An arginine on a loop marks one edge of this site on 7,8-dihydroneopterin aldolase, from a Lentisphaerota bacterium. The rest is a patchwork of strands, loops and helices, and the binder is an antibody Fv.

Target: MAERPLDRIRIRDWDLACLVGVYEEERRAPRTIRVDLTIHLTPADRHDDLARTVDYARLQQAIAEALAATAYRLIESVAERIAAVVLNDTRVAAVTVCVGKPGALPGARTVEVEITRSRENGLT

Starting design: VH: EVQLVQSGAEVKKPGESLRISCKGSGYDFTSDYISWVRQMPGKGLEWMGRIYLYRLRTNYSPSFQGHVTLSADKSISTAYLQWSSLKASDTAIYYCARGSEENAFQFESWGQGTLVTVSS VL: DIQMTQSPSSLSASVGDRVTITCRASQSISILLNWYQQKPGKAPKLLIYAASYLESGVPSRFSGRLSGTDFTLTISSLQPEDFATYYCQQYLTNPVTFGQGTKVEIK

Predicted starting complex, target first:
């Protein structure tokens, strides 16, 4: 029997302030980044109960707090941090994180990185 | 250089609809964030929500969700704040404020404000 | 929601005085705080972003600092044109929230 797809929560077009970049002017003050998340949930019977699923509002706050705690050089590192925060919730089997840095490359609308991380990849 | 010009003062009765406007000039309007900020008489500033003009994506403060609608017409560089049914408690000055695509949360430019008076 | 509490609510000072306004966040917000000046009958004007950086065109007598969740706006030598209400604004999370304002009156 084919493996059943996991249920997903998606957060799209989420704008955050984040201190990211390698140039001195970028390291002075936070800039807007754009985040998309796809969160794959572990199998569970949730019984219309928030306690049995991911509280995506609290997760958004946790991510914002984690990113505000330090500065980053690379958007890849921002994406890794976001994935780690999401995977702290044991109800999450995997997460796909896309981080965009609008205006970072002249002539391009944005530059994005996309990563996928799961519990089998050794994150705790 | 960057200018936001808002529509004129309005006097309305409870239950009436209203749309006020915010027209941008002096730059490419289509990639900005336009926030709306309420200031009730004698009170401070309250963020109502914003619209990202490139995708016309809205984000509302929970206090205003369902009470107002944000929209825009990019062809005439104009953002809108709309009520389907005004209340007396909507009496306030309403500002539009611009954040750039790179600095969405820094309100670098402001419209002059639109006074909305709602009374029977 | 993140609450921003300003103090004092109002103050009176003389031209040339050093004035300090405090804004306290209900939780850590890092440097994600802006300061605005609003004169009577006018729209707010951005003074300081990211807690401590002056917006272009803002006089150097304005400065911002932070310690933990306490943010301060200082006017080193008050001028007549500084009569206004000052607001802080956090941008860590939605909804964006402002402090209740501090009115500065010139004696």
């Amino acid at each position: 029997m084919a493996e059943r797809p996991l249920d997903r929560i998606r957060i799209r077009d989420w704008d955050l302030a984040c201190l990211v970049g390698v140039y001195e002017e970028e390291r002075r003050a936070p800039r807007t980044i754009r985040v998309d998340l796809t969160i794959h949930l572990t199998p569970a019977d949730r019984h219309d109960d928030l306690a049995r699923t991911v509280d995506y509002a609290r997760l958004q706050q946790a991510i914002a707090e984690a990113l505000a705690a330090t500065a980053y050089r690379l958007i890849e590192s921002v994406a890794e941090r976001i994935a780690a925060v999401v995977l702290n919730d044991t109800r999450v089997a995997a997460v796909t994180v896309c981080v965009g840095k609008p205006g970072a490359l002249p002539g391009a609308r944005t530059v994005e990185v996309e990563i996928t991380r799961s519990r089998e990849n050794g994150l705790t | 250089e960057v200018q936001l010009v808002q529509s004129g003062a309005e006097v309305k009765k409870p239950g009436e609809s209203l749309r006020i406007s915010c027209k941008g000039s002096g730059y490419d309007f289509t990639s900005d964030y336009i926030s709306w900020v309420r200031q009730m008489p004698g009170k401070g500033l309250e963020w109502m929500g914003r619209i990202y003009l490139y995708r016309l994506r809205t984000n509302y403060s929970p206090s205003f969700q369902g009470h107002v609608t944000l929209s825009a017409d990019k062809s005439i560089s104009t953002a809108y704040l709309q009520w389907s049914s005004l209340k007396a408690s909507d009496t306030a000055i309403y500002y539009c404020a611009r954040g750039s695509e790179e600095n969405a949360f820094q309100f670098e430019s402001w419209g002059q404000g639109t006074l909305v008076t709602v009374s029977s | 929601d993140i609450q921003m509490t300003q103090s004092p609510s109002s103050l009176s000072a003389s031209v040339g005085d050093r004035v300090t306004i405090t804004c306290r966040a209900s939780q850590s917000i890092s440097i994600l705080l802006n300061w605005y000046q609003q004169k009577p009958g006018k729209a707010p004007k951005l003074l300081i972003y990211a807690a401590s950086y002056l917006e272009s065109g803002v006089p150097s007598r304005f400065s911002g600092r932070l310690s933990g969740t306490d943010f301060t706006l200082t006017i080193s030598s008050l001028q007549p044109e500084d009569f206004a209400t000052y607001y802080c604004q956090q941008y860590l999370t939605n909804p964006v929230t402002f402090g209740q304002g501090t009115k500065v009156e010139i004696k």

Every structure and outcome here is computed, with effects judged by comparing modelled interfaces rather than by measurement. Numbering runs sequentially along each chain. Binder residues are marked VH or VL, and unmarked residues are the target's. Each candidate adds mutations to the working design, the best one so far.

VH Arg55 and VH Arg57 both form salt bridges with Asp13, while VH Glu102 hydrogen-bonds to Thr32, backbone to backbone. How would a binder carrying VH R55K, R57Y and E102S fare?

Prediction: Likely on par with the working design, which stays. Both salt bridges go, though the tyrosine still rests against Asp13. The serine keeps the Thr32 bonds, as main-chain pairing needs no particular side chain.

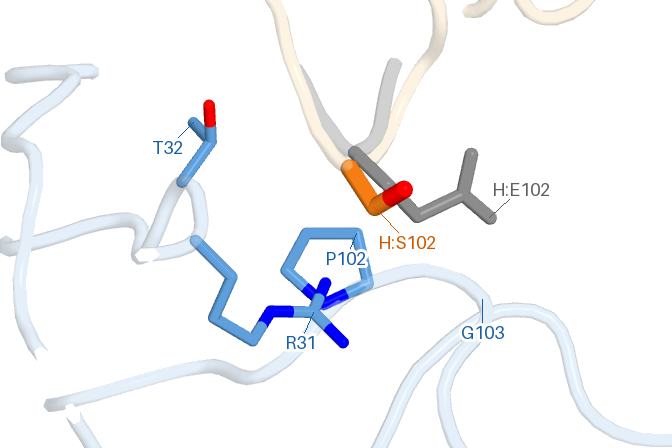
VH E102S near Arg31 and Thr32, with the old side chain gray, the new one orange and target residues blue. Here and below, any dashes link polar atoms that lie close in one sampled model; some don't hold up in repeat predictions, and the text doesn't count them.

VH Asn103, in CDR-H3, only grazes Pro30, Arg31 and Thr32. Does VH N103G bind more tightly?

Prediction: No, less tightly. Glycine keeps just a faint contact with Thr32. Its flexibility may loosen the loop that pairs with the target's strand.

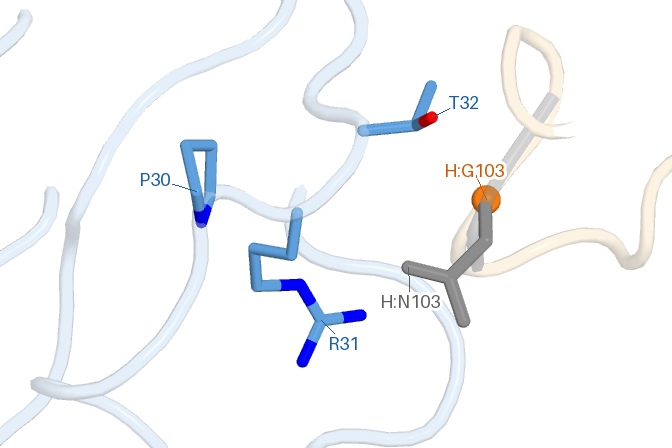
VH N103G beside Pro30, Arg31 and Thr32.

Is VH R55Y, which replaces a CDR-H2 arginine paired with Asp13, better, worse or the same for binding?

Prediction: Far worse. The model cannot place the binder reliably. The first candidate lost this salt bridge without an overall penalty, so the rigid, bulky ring may be the problem.

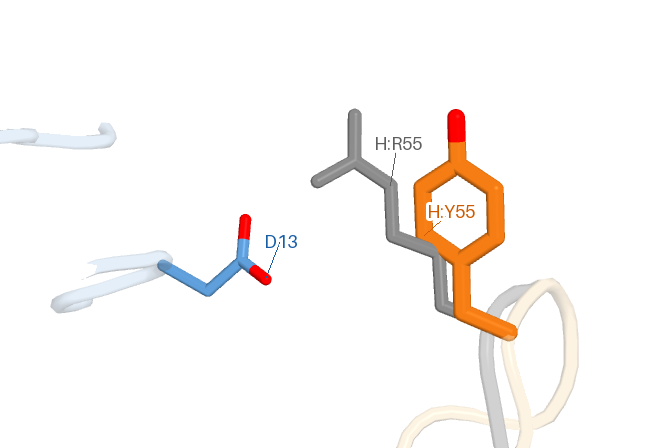
VH R55Y near Asp13, laid onto the earlier design's pose.

VL Thr93, in CDR-L3, lies against Gln61 on a helix. Does VL T93L retain, exceed or fall short of the working design's binding?

Prediction: It exceeds it, and becomes the working design. Leucine reaches Ala64 as well as Gln61, although VL Leu92 loses touch with Glu65. The longer hydrophobic side chain probably covers more of the helix face.

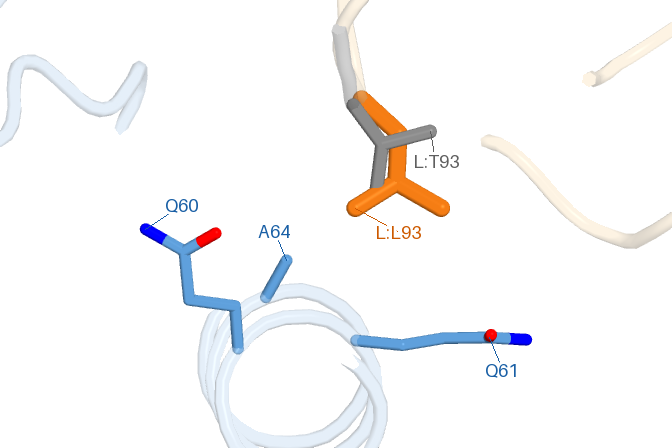
VL T93L beside Gln60, Gln61 and Ala64.

VH Glu102 pairs with Thr32, and VL Tyr53 leans on Arg28 and hydrogen-bonds to its backbone. Would VH E102F with VL Y53R be worth keeping?

Prediction: No, binding declines sharply, and no dependable pose emerges. The phenyl ring might crowd the strand pairing, or the new arginine might repel Arg28; this candidate cannot separate the two.

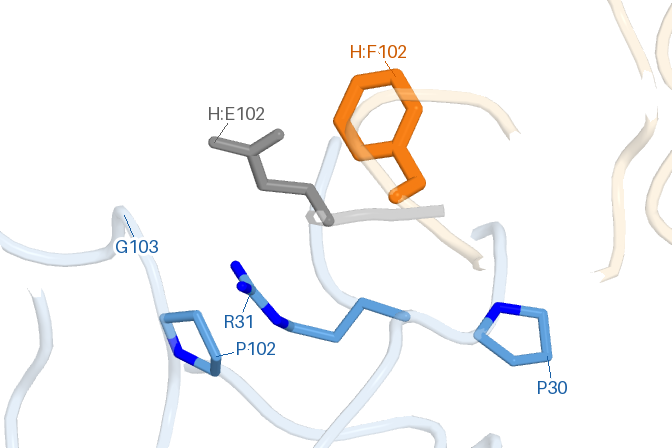
VH E102F near Pro30, Arg31 and Pro102, laid onto the earlier design's pose.

VL Tyr91, in CDR-L3, sits against Ala17 on a strand. Would VL Y91R be a gain or a loss?

Prediction: A large loss, with the binder's placement left uncertain. An alanine offers nothing to offset a charge, so arginine is probably a poor substitute for the ring.

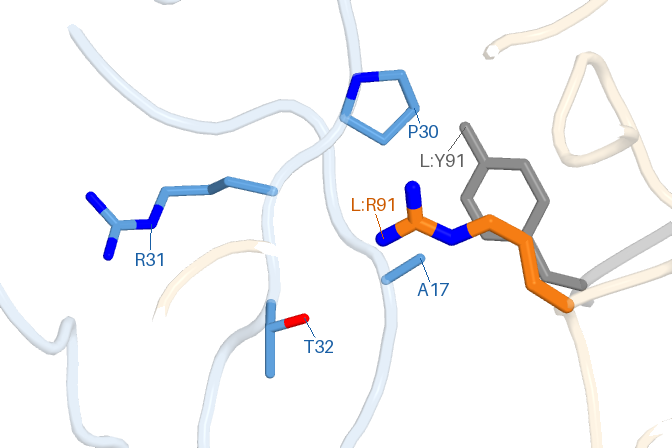
VL Y91R near Ala17, Pro30 and Arg31.

VH Arg50 brushes Asp15, VH Tyr54 lies against Arg109, and VH Glu102 bonds to Thr32. How would the binder fare with VH R50N, Y54E and E102D?

Prediction: Likely far worse. The asparagine makes no lasting contact, the new glutamate touches Arg109 without a salt bridge, and the aspartate keeps only the backbone pairing with Thr32. VH Ser31 also loses its hydrogen bond to Arg109, and VH Phe105 leaves Leu16. The damage is spread out, so no one mutation can be blamed.

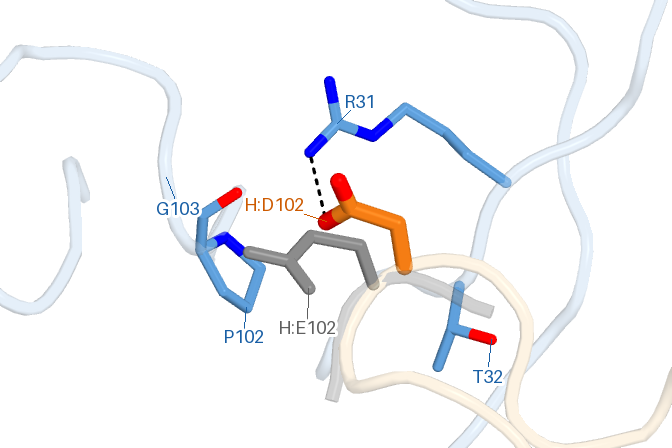
VH E102D near Arg31, Thr32 and Pro102.

Does VL Y91N, which swaps the ring against Ala17 for a small amide, bind more tightly?

Prediction: No, much less tightly, and the model settles on no trustworthy arrangement. Asparagine is neutral, so unwanted charge cannot be the whole story here. The position seems to need a broad, largely nonpolar surface.

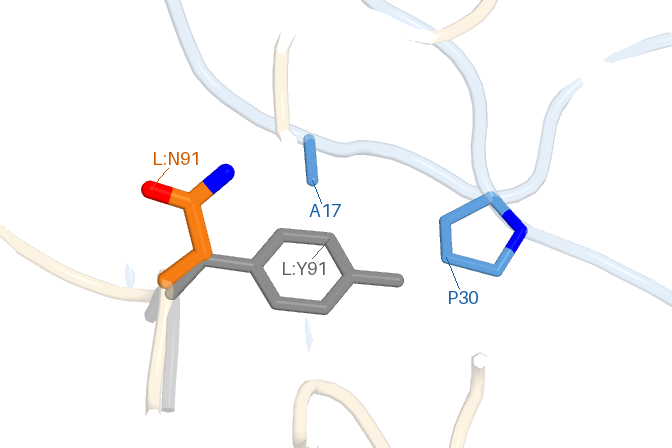
VL Y91N near Ala17 and Pro30.

VL Leu92 rests on Ala64 of the helix. Is VL L92Y better, worse or the same?

Prediction: Worse. Tyrosine keeps Ala64 and adds a hydrogen bond to the Glu65 backbone. Elsewhere, VH Arg50 gains a salt bridge to Asp15, while VH Arg57 loses its own and a hydrogen bond to the Asp13 backbone. The larger ring may shift the whole Fv, costing more than its new bond earns.

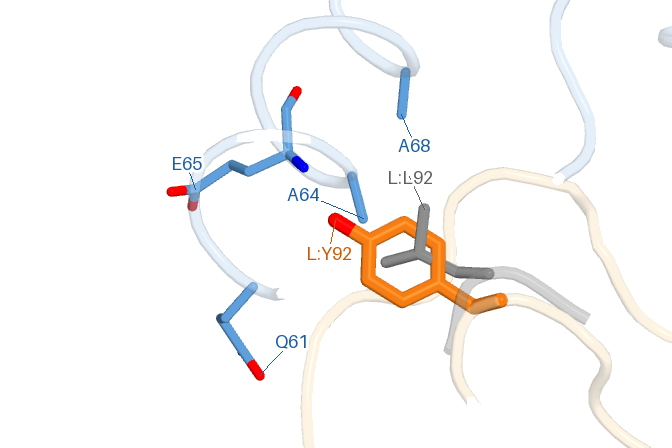
VL L92Y beside Ala64, Glu65 and Ala68.

In the working design, VH Arg55 sits near the like-charged Arg34, VH Ala104 touches Thr32 and shares a backbone hydrogen bond with it, and VL Tyr53 holds Arg28. Do VH R55K, VH A104D and VL Y53K together retain, exceed or fall short of its binding?

Prediction: They fall far short, leaving no reliable pose. One plausible cause is an aspartate pressed against the strand near Asp15, another acid, but it is not tested alone.

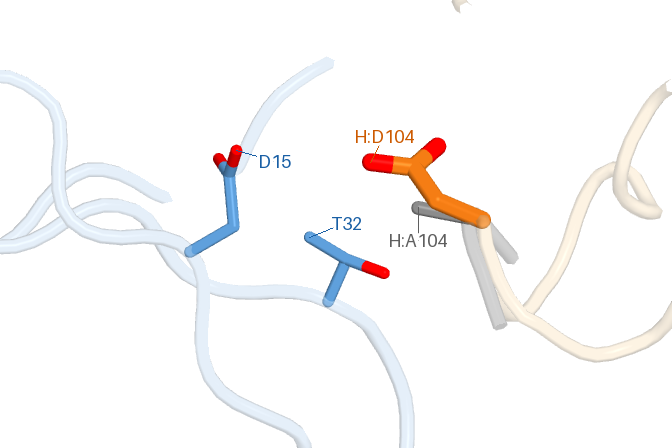
VH A104D near Asp15 and Thr32, laid onto the earlier design's pose.

VH Arg55 neighbours Arg34, VH Glu102 pairs with Thr32, and VL Tyr91 covers Ala17. Would VH R55N, VH E102K and VL Y91W be worth adopting?

Prediction: Not especially; binding barely changes, and the working design stays. Asparagine skims Asp13 and Arg34, while lysine keeps the Thr32 bonds and lies along Arg31. VH Arg50 takes over the bonds to Asp13 and Asp15 from VH Arg57, and VH Ser31 releases Arg109. Tryptophan still covers Ala17, consistent with a preference for aromatics there.

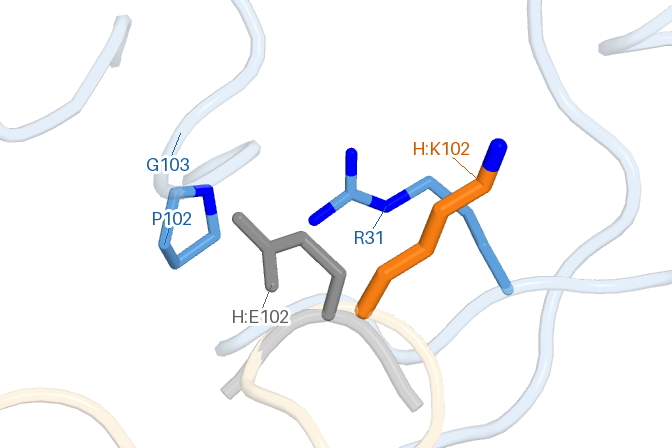
VH E102K near Arg31 and Pro102.

Would VH E102D alone, shortening the acid whose backbone pairs with Thr32, be a gain or a loss?

Prediction: A loss, even though aspartate keeps the Thr32 bonds and adds a salt bridge to Arg31. The contacts don't explain it. Perhaps a charge so close to the main chain suits this strand pairing poorly.

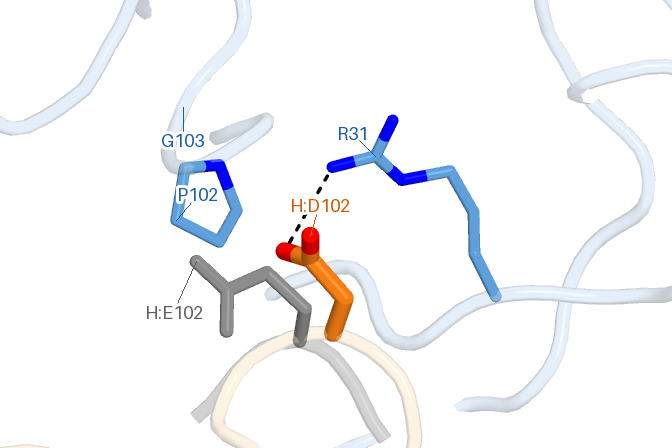
VH E102D near Arg31 and Pro102.

VH Ser31, in CDR-H1, hydrogen-bonds to Arg109. How would the binder fare with VH S31T?

Prediction: Likely on par, so the serine stays. Threonine makes only glancing contact with Arg109, suggesting that this hydrogen bond contributes little.

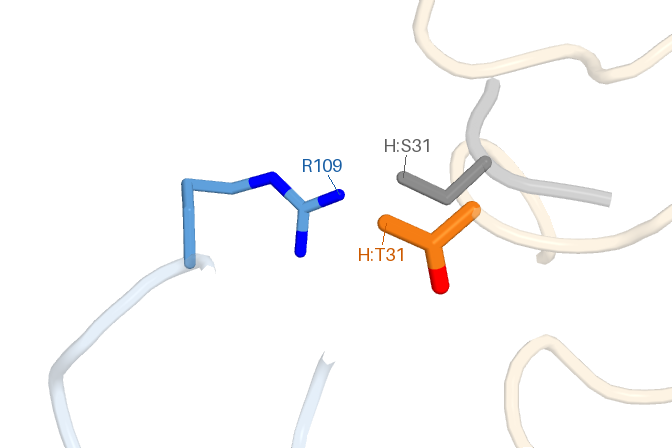
VH S31T beside Arg109.

VH Arg55 lies near Arg34, VH Glu102 bonds to Thr32, and VH Phe107 has no regular contact with the target. Does the combination of VH R55K, E102T and F107L bind more tightly?

Prediction: Yes, more tightly, and all three carry forward. Lysine forms a salt bridge with Asp13, replacing an awkward approach between positive charges. Threonine, whose branched side chain favors strands, keeps the Thr32 bonds and nestles against Arg31. Leucine stays off the target. Either new contact could help, but the credit belongs to the set.

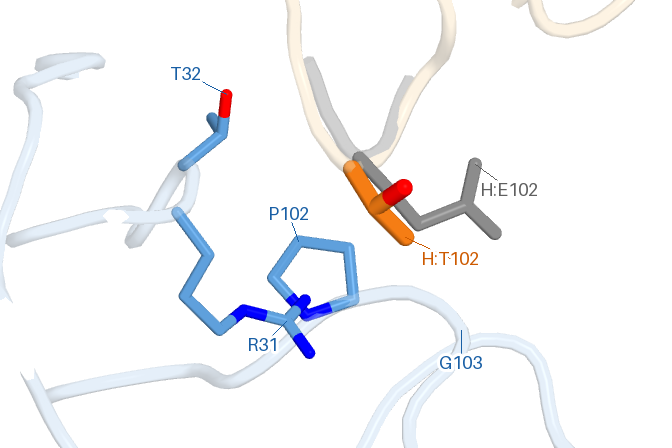
VH E102T near Arg31, Thr32 and Pro102.

In CDR-L2, VL Ser52 makes no steady contact, while VL Tyr53 leans on Arg28 and bonds to its backbone. Is VL S52D with Y53K better, worse or the same?

Prediction: Better, and the pair joins the working design. Lysine still lies against Arg28 but without the hydrogen bond, and aspartate stays clear of the target. The contacts offer no clear explanation, though the acid may balance the added positive charge. Y53K also appeared in a candidate that fared far worse, so its company seems to matter.

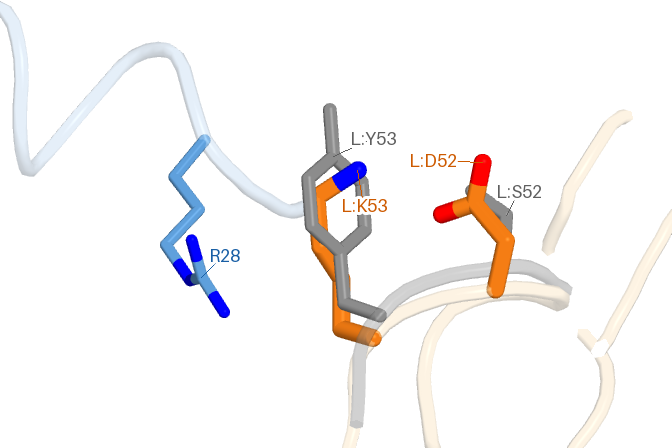
VL Y53K and S52D near Arg28.

VH Asn103 skims Pro30, Arg31 and Thr32, while VL Ser30 touches Ala68 and hydrogen-bonds to its backbone. Do VH N103S and VL S30G together retain, exceed or fall short of the working design's binding?

Prediction: They retain it, and are not carried forward. The new serine just reaches Thr32, and glycine gives up the Ala68 bond. Meanwhile, VH Glu101 gains a backbone hydrogen bond with Thr32 and VL Leu92 regains Glu65, which may even things out.

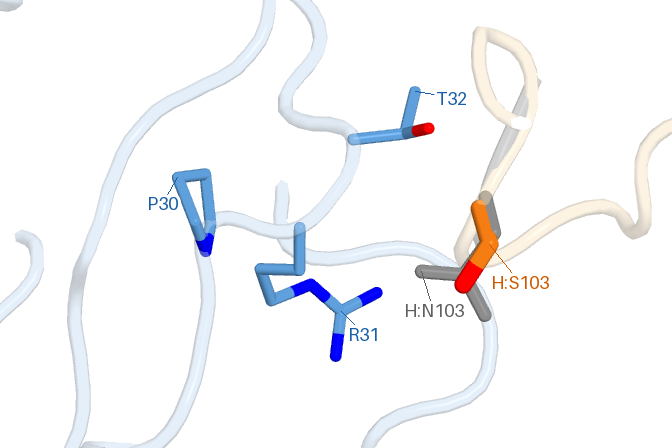
VH N103S beside Pro30, Arg31 and Thr32.

The best design overall carries VH R55K, E102T and F107L with VL S52D, Y53K and T93L. It is predicted to bind far better than the start, with a confidently modelled interface.

Final design: VH: EVQLVQSGAEVKKPGESLRISCKGSGYDFTSDYISWVRQMPGKGLEWMGRIYLYKLRTNYSPSFQGHVTLSADKSISTAYLQWSSLKASDTAIYYCARGSETNAFQLESWGQGTLVTVSS VL: DIQMTQSPSSLSASVGDRVTITCRASQSISILLNWYQQKPGKAPKLLIYAADKLESGVPSRFSGRLSGTDFTLTISSLQPEDFATYYCQQYLLNPVTFGQGTKVEIK

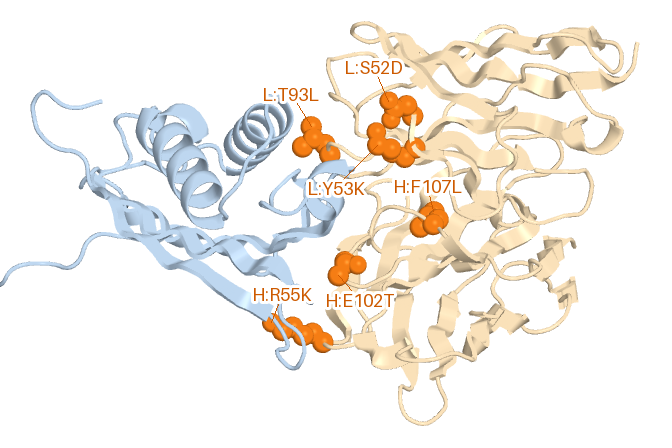
The final complex, with the target pale blue, the binder pale orange and side chains that differ from the start as orange spheres.

So what does this target want? The predictions favor a CDR-H3 that bonds to Thr32 through VH positions 102 and 104. The best design uses threonine and alanine there, with VH Phe105 spread over Asp15, Leu16 and Ala17. They also favor an aromatic at VL 91 against Ala17, and leucines at VL 92 and 93 along the helix around Ala64.

Around that core, VH Lys55 and VH Arg57 meet the acids Asp13 and Asp15, VH Tyr33 hydrogen-bonds to Asp15 and Arg34, and VH Glu101 pairs with Arg109, although the tyrosine and glutamate are never varied. VL Lys53 lies against Arg28, favored in company with VL Asp52.

The predictions argue against arginine or asparagine at VL 91, tyrosine at VH 55 or VL 92, glycine at VH 103 and aspartate at VH 102. Phenylalanine at VH 102 and aspartate at VH 104 are suspect, but appear only in combinations. On this surface, an extra hydrogen bond or salt bridge is no guarantee of better predicted binding.